Mutations in a nanobody designed against YbgF

The starting design was a 112-residue nanobody (VHH) that lay against a mostly helical surface of the bacterial Tol-Pal protein YbgF, touching it with all three CDRs and some framework. Structures and outcomes here were computed rather than measured, so every effect on binding is a prediction.

Target sequence: MSACATLPPSARQQGLEDRVALLEKKLQEISAQVEKNRAGVQDQEARINEQRALLDHQIAEKVTSEPPKPVFDPSPGLRTGSATPAAIYREAFGNYASGRFQQAVRGFQAFLERYPDNSYAPNARFWLGESHYALEEFPQALKEFDFLAGMQPPSEKVPESLARMATILNRMQDHARARETAEFLLKTYPESAAAQTLRQSMPELRTP

Starting nanobody: EVQLVESGGGLVQAGGSLRLSCVASGIILPTFYQAWYRQPPGNERDWVATIGLVGTNYADSVKGRFTVSRDNAKNTLYLQMNSLEPEDTATYYCWDERNDIWGQGTLVTVSS

The two are predicted to dock like this:
């Protein structure tokens, strides 16, 4: 029989295995809760967007269905339902999300022309670049992403913009410029999701 | 340790031209994005021009009059300013994205 007075080796091994099994169960429970929370956030975002779209539709219907009042017609910016920066942005993004990329380009260009200093201007420029990319208008997409990447203060969209630029340059057979752009992304934003995705798709850039 | 020093400012008549330089010194990491900003007296700093990976971009107020360029061999960023107007009066600053540093500025005064 084992002469160990404290614990037989088999009893200690079993205790460790039980603790590992418990930790694994807890990790699975935490992972399920994280996924449930992510799904809940996505559902709430979808409902908010639906409510915004419904509100915009109701405003537009009221404006078009009301009889003309016998008063003067003020400038477009003074009428009920006038295009605000948020309304122009939402319509352009709705066109992008629906695959109406030409309309999305026009909408985001109009937003940037009228509201170049709006806090949403970096986001609008990003989606303008994405709309051009979806239309395979690569020089125009590159211009928008390059402009965004040089803005101060830097937008949260900069790492994604650099990754898209590298992709576009590679598709245009400008492999030298694509590599330079990818290396700049990896050196400047090494912890970004865009940098991680790029490392996985271009393994040769992972080596020092 | 990296420093940016602007030069080339001064007094100029409306319709005139100036060329600003921004020389980087010290150990410089490779960078793709450099810009010019300006601060008119009593106002906030405004973007003027950026040179990036694939091209240059300009504020609407300076398009066609100002040209940004750089000489990487000299570590120098340039701003060529033509057809100057009194509203171009400001302290001009250069900016380097990778190092996130600004120069101390060079004053441009455009008299009418």

Residues are numbered sequentially along each chain, not by an antibody scheme. In CDR1, F32 rested on target E180 and F184, while Y33 hydrogen-bonded to target D146 and lay against A149, G150 and F184. In CDR2, the backbone of L53, V54 and G55 also bonded to D146, and N57 reached target K143 and F147. Framework W47 touched target F147, and CDR3 residues W95 and R98 met target Q152 and K187. Each trial mutated the parent, meaning the best design up to that point.

When N57Q was introduced into the starting design, predicted binding improved. The CDR2 asparagine had hydrogen-bonded to target K143. Glutamine bonded instead to the target backbone at F147 and G150, still resting on F147, and its extra methylene probably put that backbone within reach. Binder E97 and R98 also gained contact with target F184, while L53 lost T181. This variant became the parent.

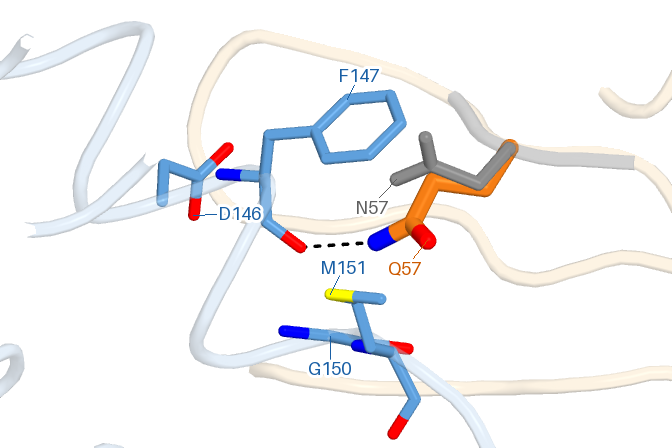
N57Q near target D146, F147, G150 and M151, with the old binder laid onto the new pose, the old side chain gray, the new one orange and target residues blue. In every panel, a dashed line is a polar contact in that particular model; some don't hold up in repeat predictions, and the text doesn't count them.

R98S, placed in the parent, seemed favorable to modelled binding. Both arginine and serine at this CDR3 position touched target F184, but the neighboring binder residue N99 now hydrogen-bonded to target K187. Removing a long, positive side chain near that lysine may have let the loop settle closer. R98S was carried forward.

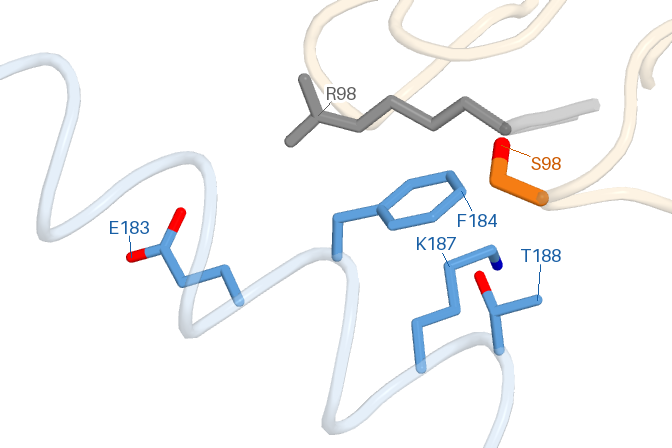
R98S with target E183, F184, K187 and T188.

Relative to the parent, F32L strengthened the predicted association. The CDR1 phenylalanine had touched target E180, T181 and F184. Leucine kept T181 and F184, and binder L53 gained contact with target L169. A smaller side chain that was still hydrophobic may have fitted this helix face better. The parent now carried N57Q+R98S+F32L.

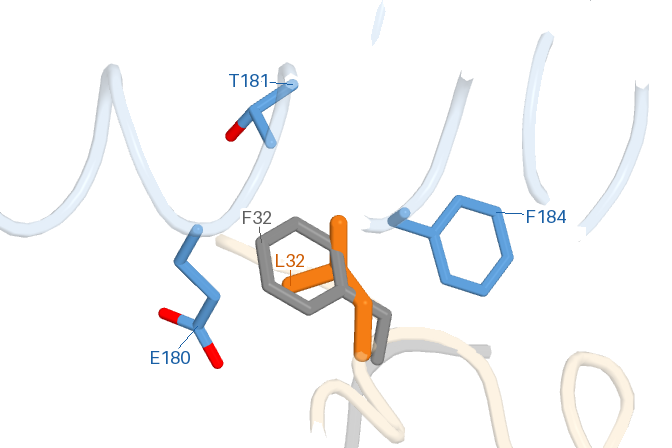
F32L with target E180, T181 and F184.

With G55N on the binder, predicted affinity decreased. Asparagine kept the CDR2 backbone bond to target D146 and added a hydrogen bond to the backbone of K143, which binder V54 now also touched. However, binder L53 lost target L169 and R177, and P30 lost F184. A side chain here may have shifted the binder at the expense of packing elsewhere. The parent was kept.

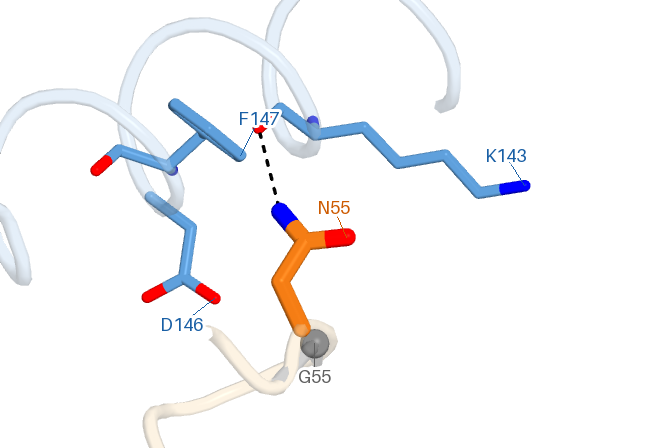
G55N with target K143, D146 and F147.

Y33R appeared to compromise predicted binding severely and was dropped. In the parent, the tyrosine bonded to target D146 and nestled among A149, G150, L162 and F184. The variant could not be placed reliably on the target. Arginine might in principle pair with D146, but a flexible, charged chain was probably a poor substitute for a ring in this largely nonpolar site.

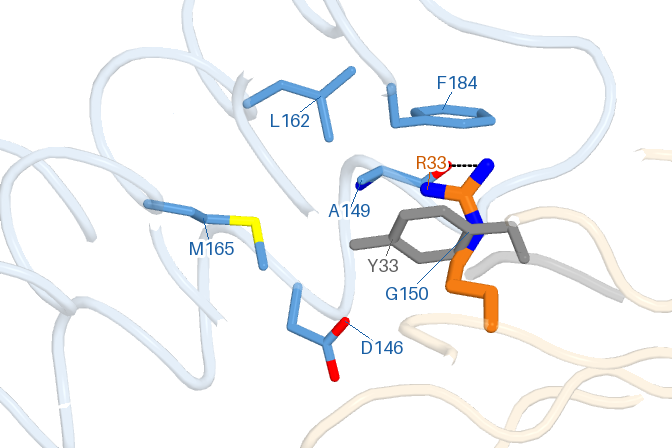
Y33R with target D146, A149, G150, L162 and F184.

The binder bearing V54R was predicted to engage the target far less tightly than the parent. Valine had sat against target L142 and D146, with its backbone bonded to D146. Arginine gave no dependable model of the complex, perhaps because its bulk and charge did not suit a close fit beside a leucine. Valine stayed.

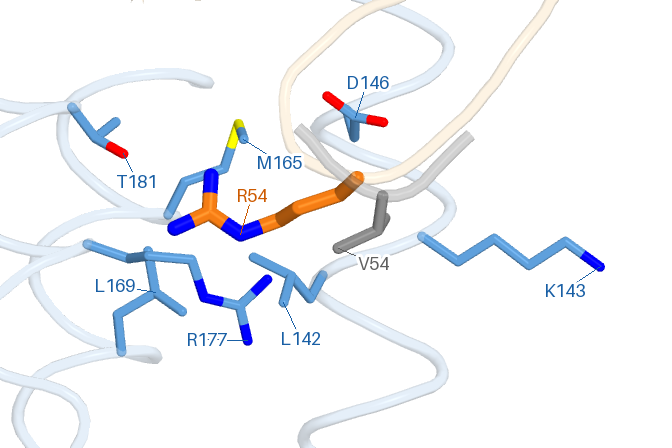
V54R laid onto the earlier design's pose, with target L142, K143, D146 and M165.

When Y33E was introduced, predicted binding declined sharply, and the mutation was discarded. The binder's position became uncertain, so no new contacts could be read. Glutamate removed the ring that had lain against target L162 and F184, and would presumably have put a negative charge beside D146.

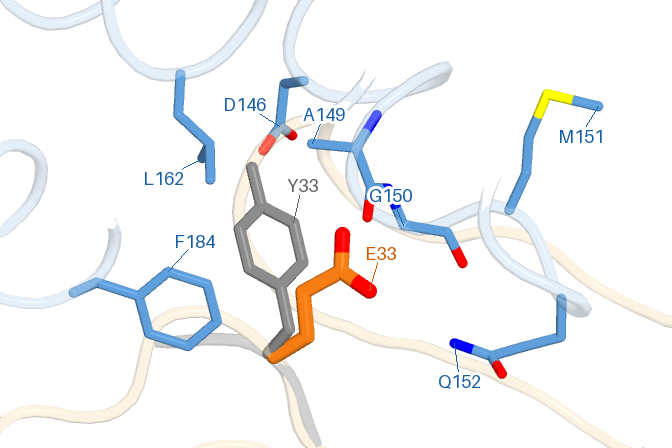
Y33E laid onto the earlier design's pose, with target D146, A149, G150, L162 and F184.

T31R seemed inconsequential for computed binding. The CDR1 threonine only grazed target F184, and arginine only grazed E180. The position apparently lay too far out for opposite charges to form a useful pair. The parent was unchanged.

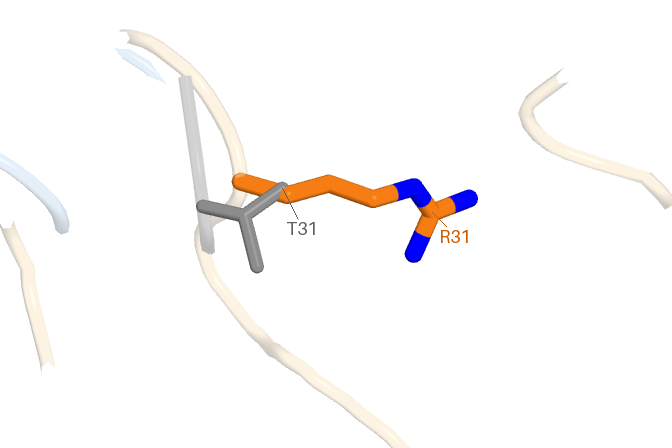
T31R, with no target residue close enough to be drawn.

Relative to the parent, P30R weakened the predicted association and was not kept. The CDR1 proline had rested on target E183 and F184. Arginine formed a salt bridge with E183 but gave up that packing. An exposed salt bridge often contributes little, and this one probably did not repay the loss of proline's nonpolar contact and rigidity.

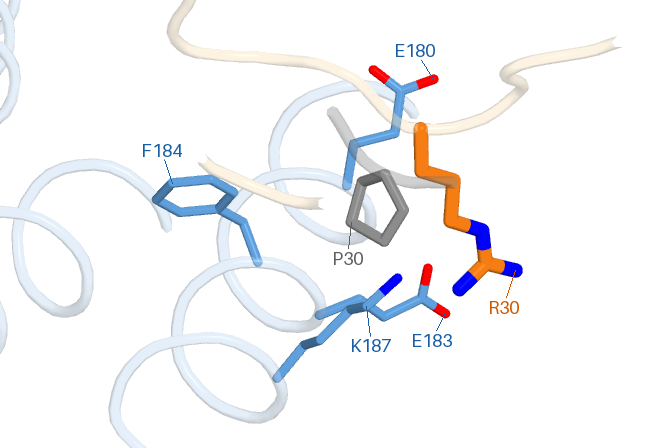
P30R with target E180, E183, F184 and K187.

With T50S, predicted affinity fell far below the parent's. The CDR2 threonine had fitted against target G150, which serine scarcely reached, and binder N99 lost its bond to target K187. Glycine leaves the helix backbone exposed, and threonine's methyl group may have filled the space above it. Threonine was retained.

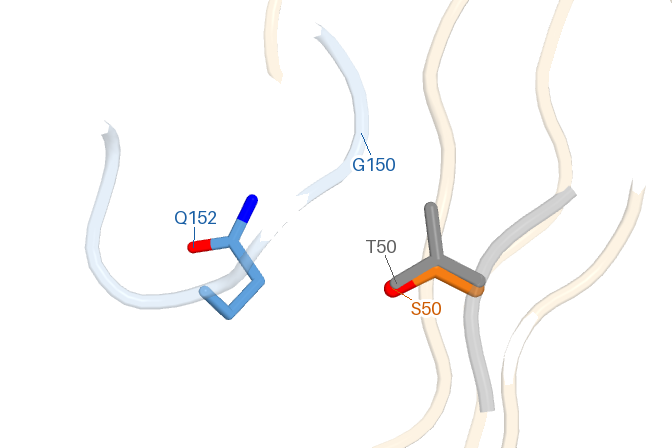
T50S with target G150 and Q152.

T50I appeared to compromise predicted binding and was set aside. Isoleucine kept the contact with target G150, but target Q152 lost both its hydrogen bond with framework Y37 and its contact with framework W47. The larger side chain may have held the framework away. Together with the serine result, this suggested a space sized for threonine.

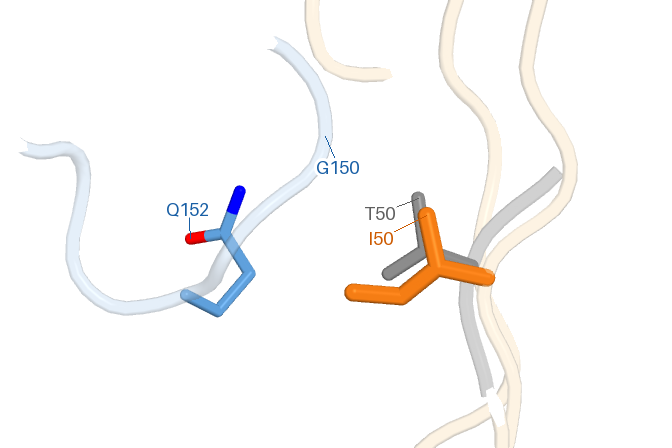
T50I with target G150 and Q152.

The binder bearing V54D was expected to engage the target much less tightly than the parent, and was dropped. No trustworthy binding arrangement emerged. Aspartate likely removed the nonpolar contact with target L142 while placing a like charge next to D146. Both charges tried here had now fared badly, consistent with a need for a compact hydrophobic residue.

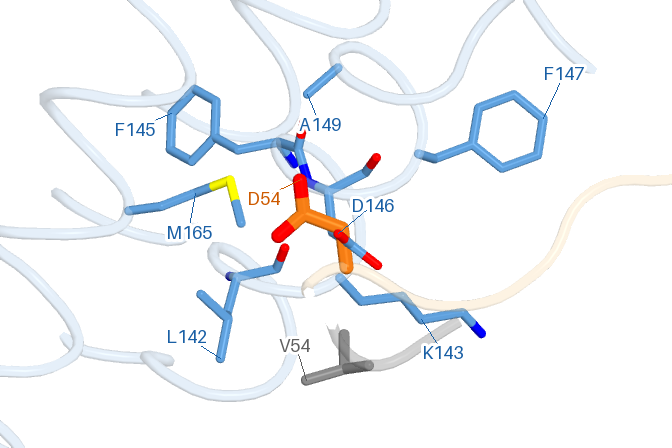
V54D laid onto the earlier design's pose, with target L142, K143, D146 and M165.

When Q57R was introduced, modelled binding declined. Arginine touched target F147 and M151, as glutamine did in this parent, but its backbone partner was G150 rather than F147. Binder Y37 and W47 lost target Q152, and T50 lost G150. Glutamine, which stayed, seemed long enough to reach the helix backbone without disturbing its neighbors.

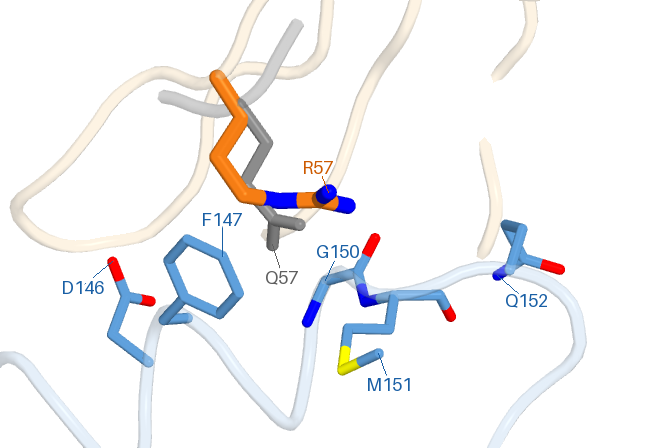
Q57R with target F147, G150, M151 and Q152.

Y33F seemed highly unfavorable to predicted binding. Phenylalanine still lay against target A149, G150, L162 and F184, but lost the hydrogen bond and contact with D146. Binder P30 also lost target E183 and F184, and E97 lost its bond to target Y189. Since only the hydroxyl had been removed, its bond to D146 probably helped to seat the whole binder. Tyrosine was kept.

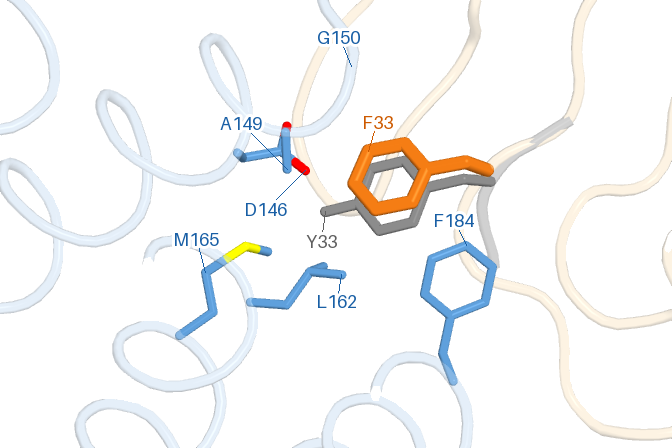
Y33F with the old binder laid onto the new pose, showing target D146, A149, G150, L162 and F184.

Relative to the parent, T31S did not appreciably alter the predicted association. Threonine's faint contact with target F184 gave way to no consistent contact at all. As with arginine, the side chain here seemed to matter little, and the mutation was not carried forward.

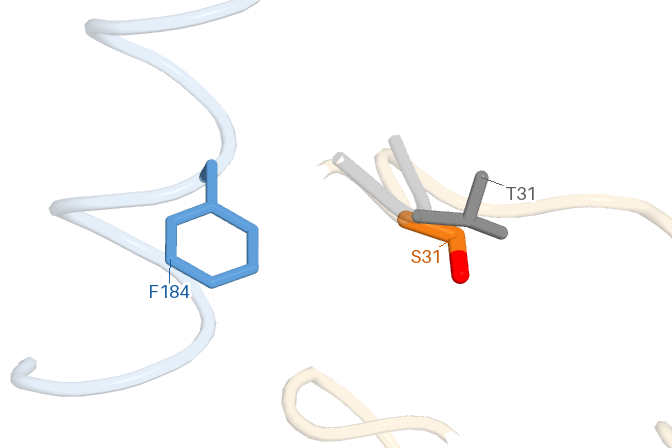
T31S with target F184.

With L32K, computed affinity dropped steeply. Leucine had covered target T181 and F184, whereas lysine only brushed F184. Binder P30 lost target E183 and F184, and L53 lost L169. Despite the nearby target E180, this spot appeared to need nonpolar packing more than a positive charge. Leucine remained.

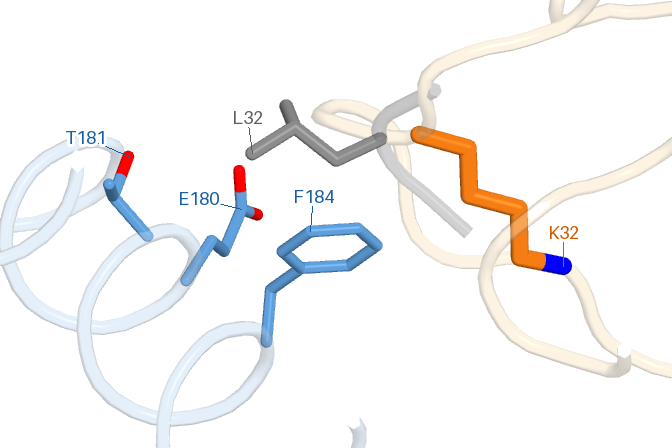
L32K with target E180, T181 and F184.

G55H appeared to compromise predicted binding heavily and was discarded. Histidine kept the backbone bond to target D146 and added contacts with K143 and F147, while binder N99 lost its bond to target K187. These contacts alone did not explain so large a drop. As with asparagine, the loop may have needed glycine's small size or backbone freedom.

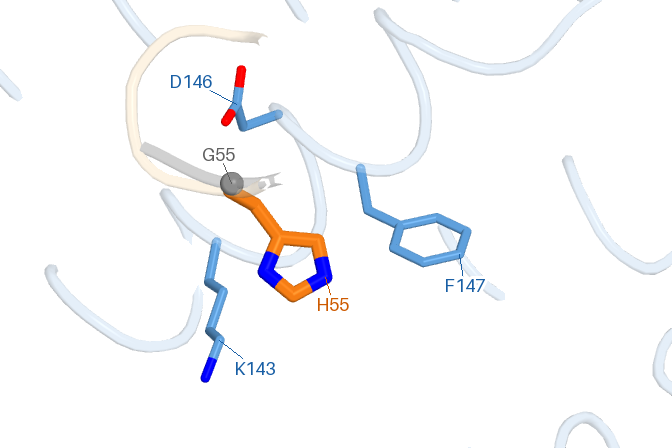
G55H with target K143, D146 and F147.

The binder bearing Y33G was predicted to engage the target far less tightly than the parent, which was kept. Its placement on the target was unresolved. Glycine removed both the hydroxyl that bonded to target D146 and the ring that met A149, G150, L162 and F184, presumably leaving a hollow in the interface.

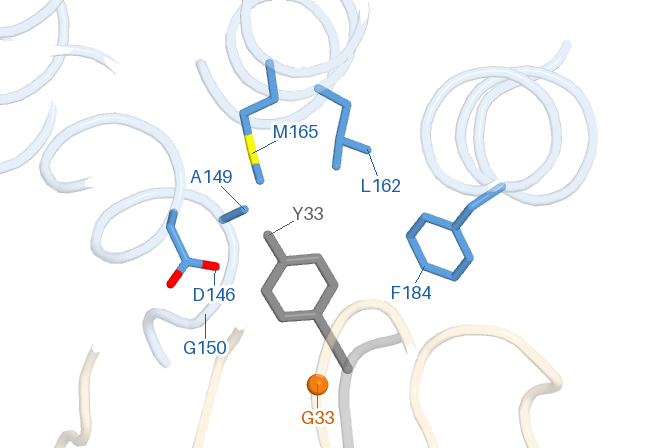
Y33G with target D146, A149, G150, L162 and F184.

The best design overall was N57Q+R98S+F32L. It was predicted to bind far better than the starting design, and its interface was modelled with confidence.

Final nanobody: EVQLVESGGGLVQAGGSLRLSCVASGIILPTLYQAWYRQPPGNERDWVATIGLVGTQYADSVKGRFTVSRDNAKNTLYLQMNSLEPEDTATYYCWDESNDIWGQGTLVTVSS

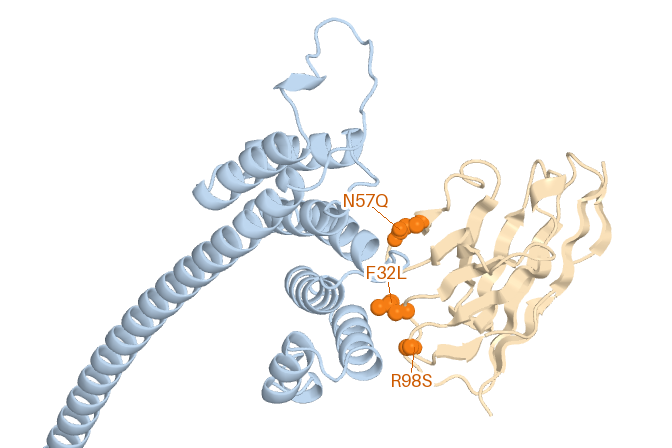
The whole final complex, with the target pale blue, the binder pale orange and the side chains that differ from the start as orange spheres.

The predictions favor a binder anchored on target D146, through Y33 and the backbone of residues 53 to 55. Position 33 appears to need both ring and hydroxyl, position 54 a compact hydrophobe against target L142, and position 55 glycine. Threonine suits position 50, over target G150, and glutamine suits 57, along the target backbone at F147. Around target F184, the models prefer proline at 30, leucine at 32 and a small serine at 98, with binder N99 bonding to target K187. Position 31 tolerated both substitutions tried.

The predictions argue against charges at 30, 32, 33 and 54, even near an oppositely charged target residue, against side chains at 55, and against resizing 50 or lengthening 57 to arginine. New local contacts often came with losses elsewhere, so the models favor changes that preserve binder L53 against target L169 and framework Y37 and W47 against target Q152.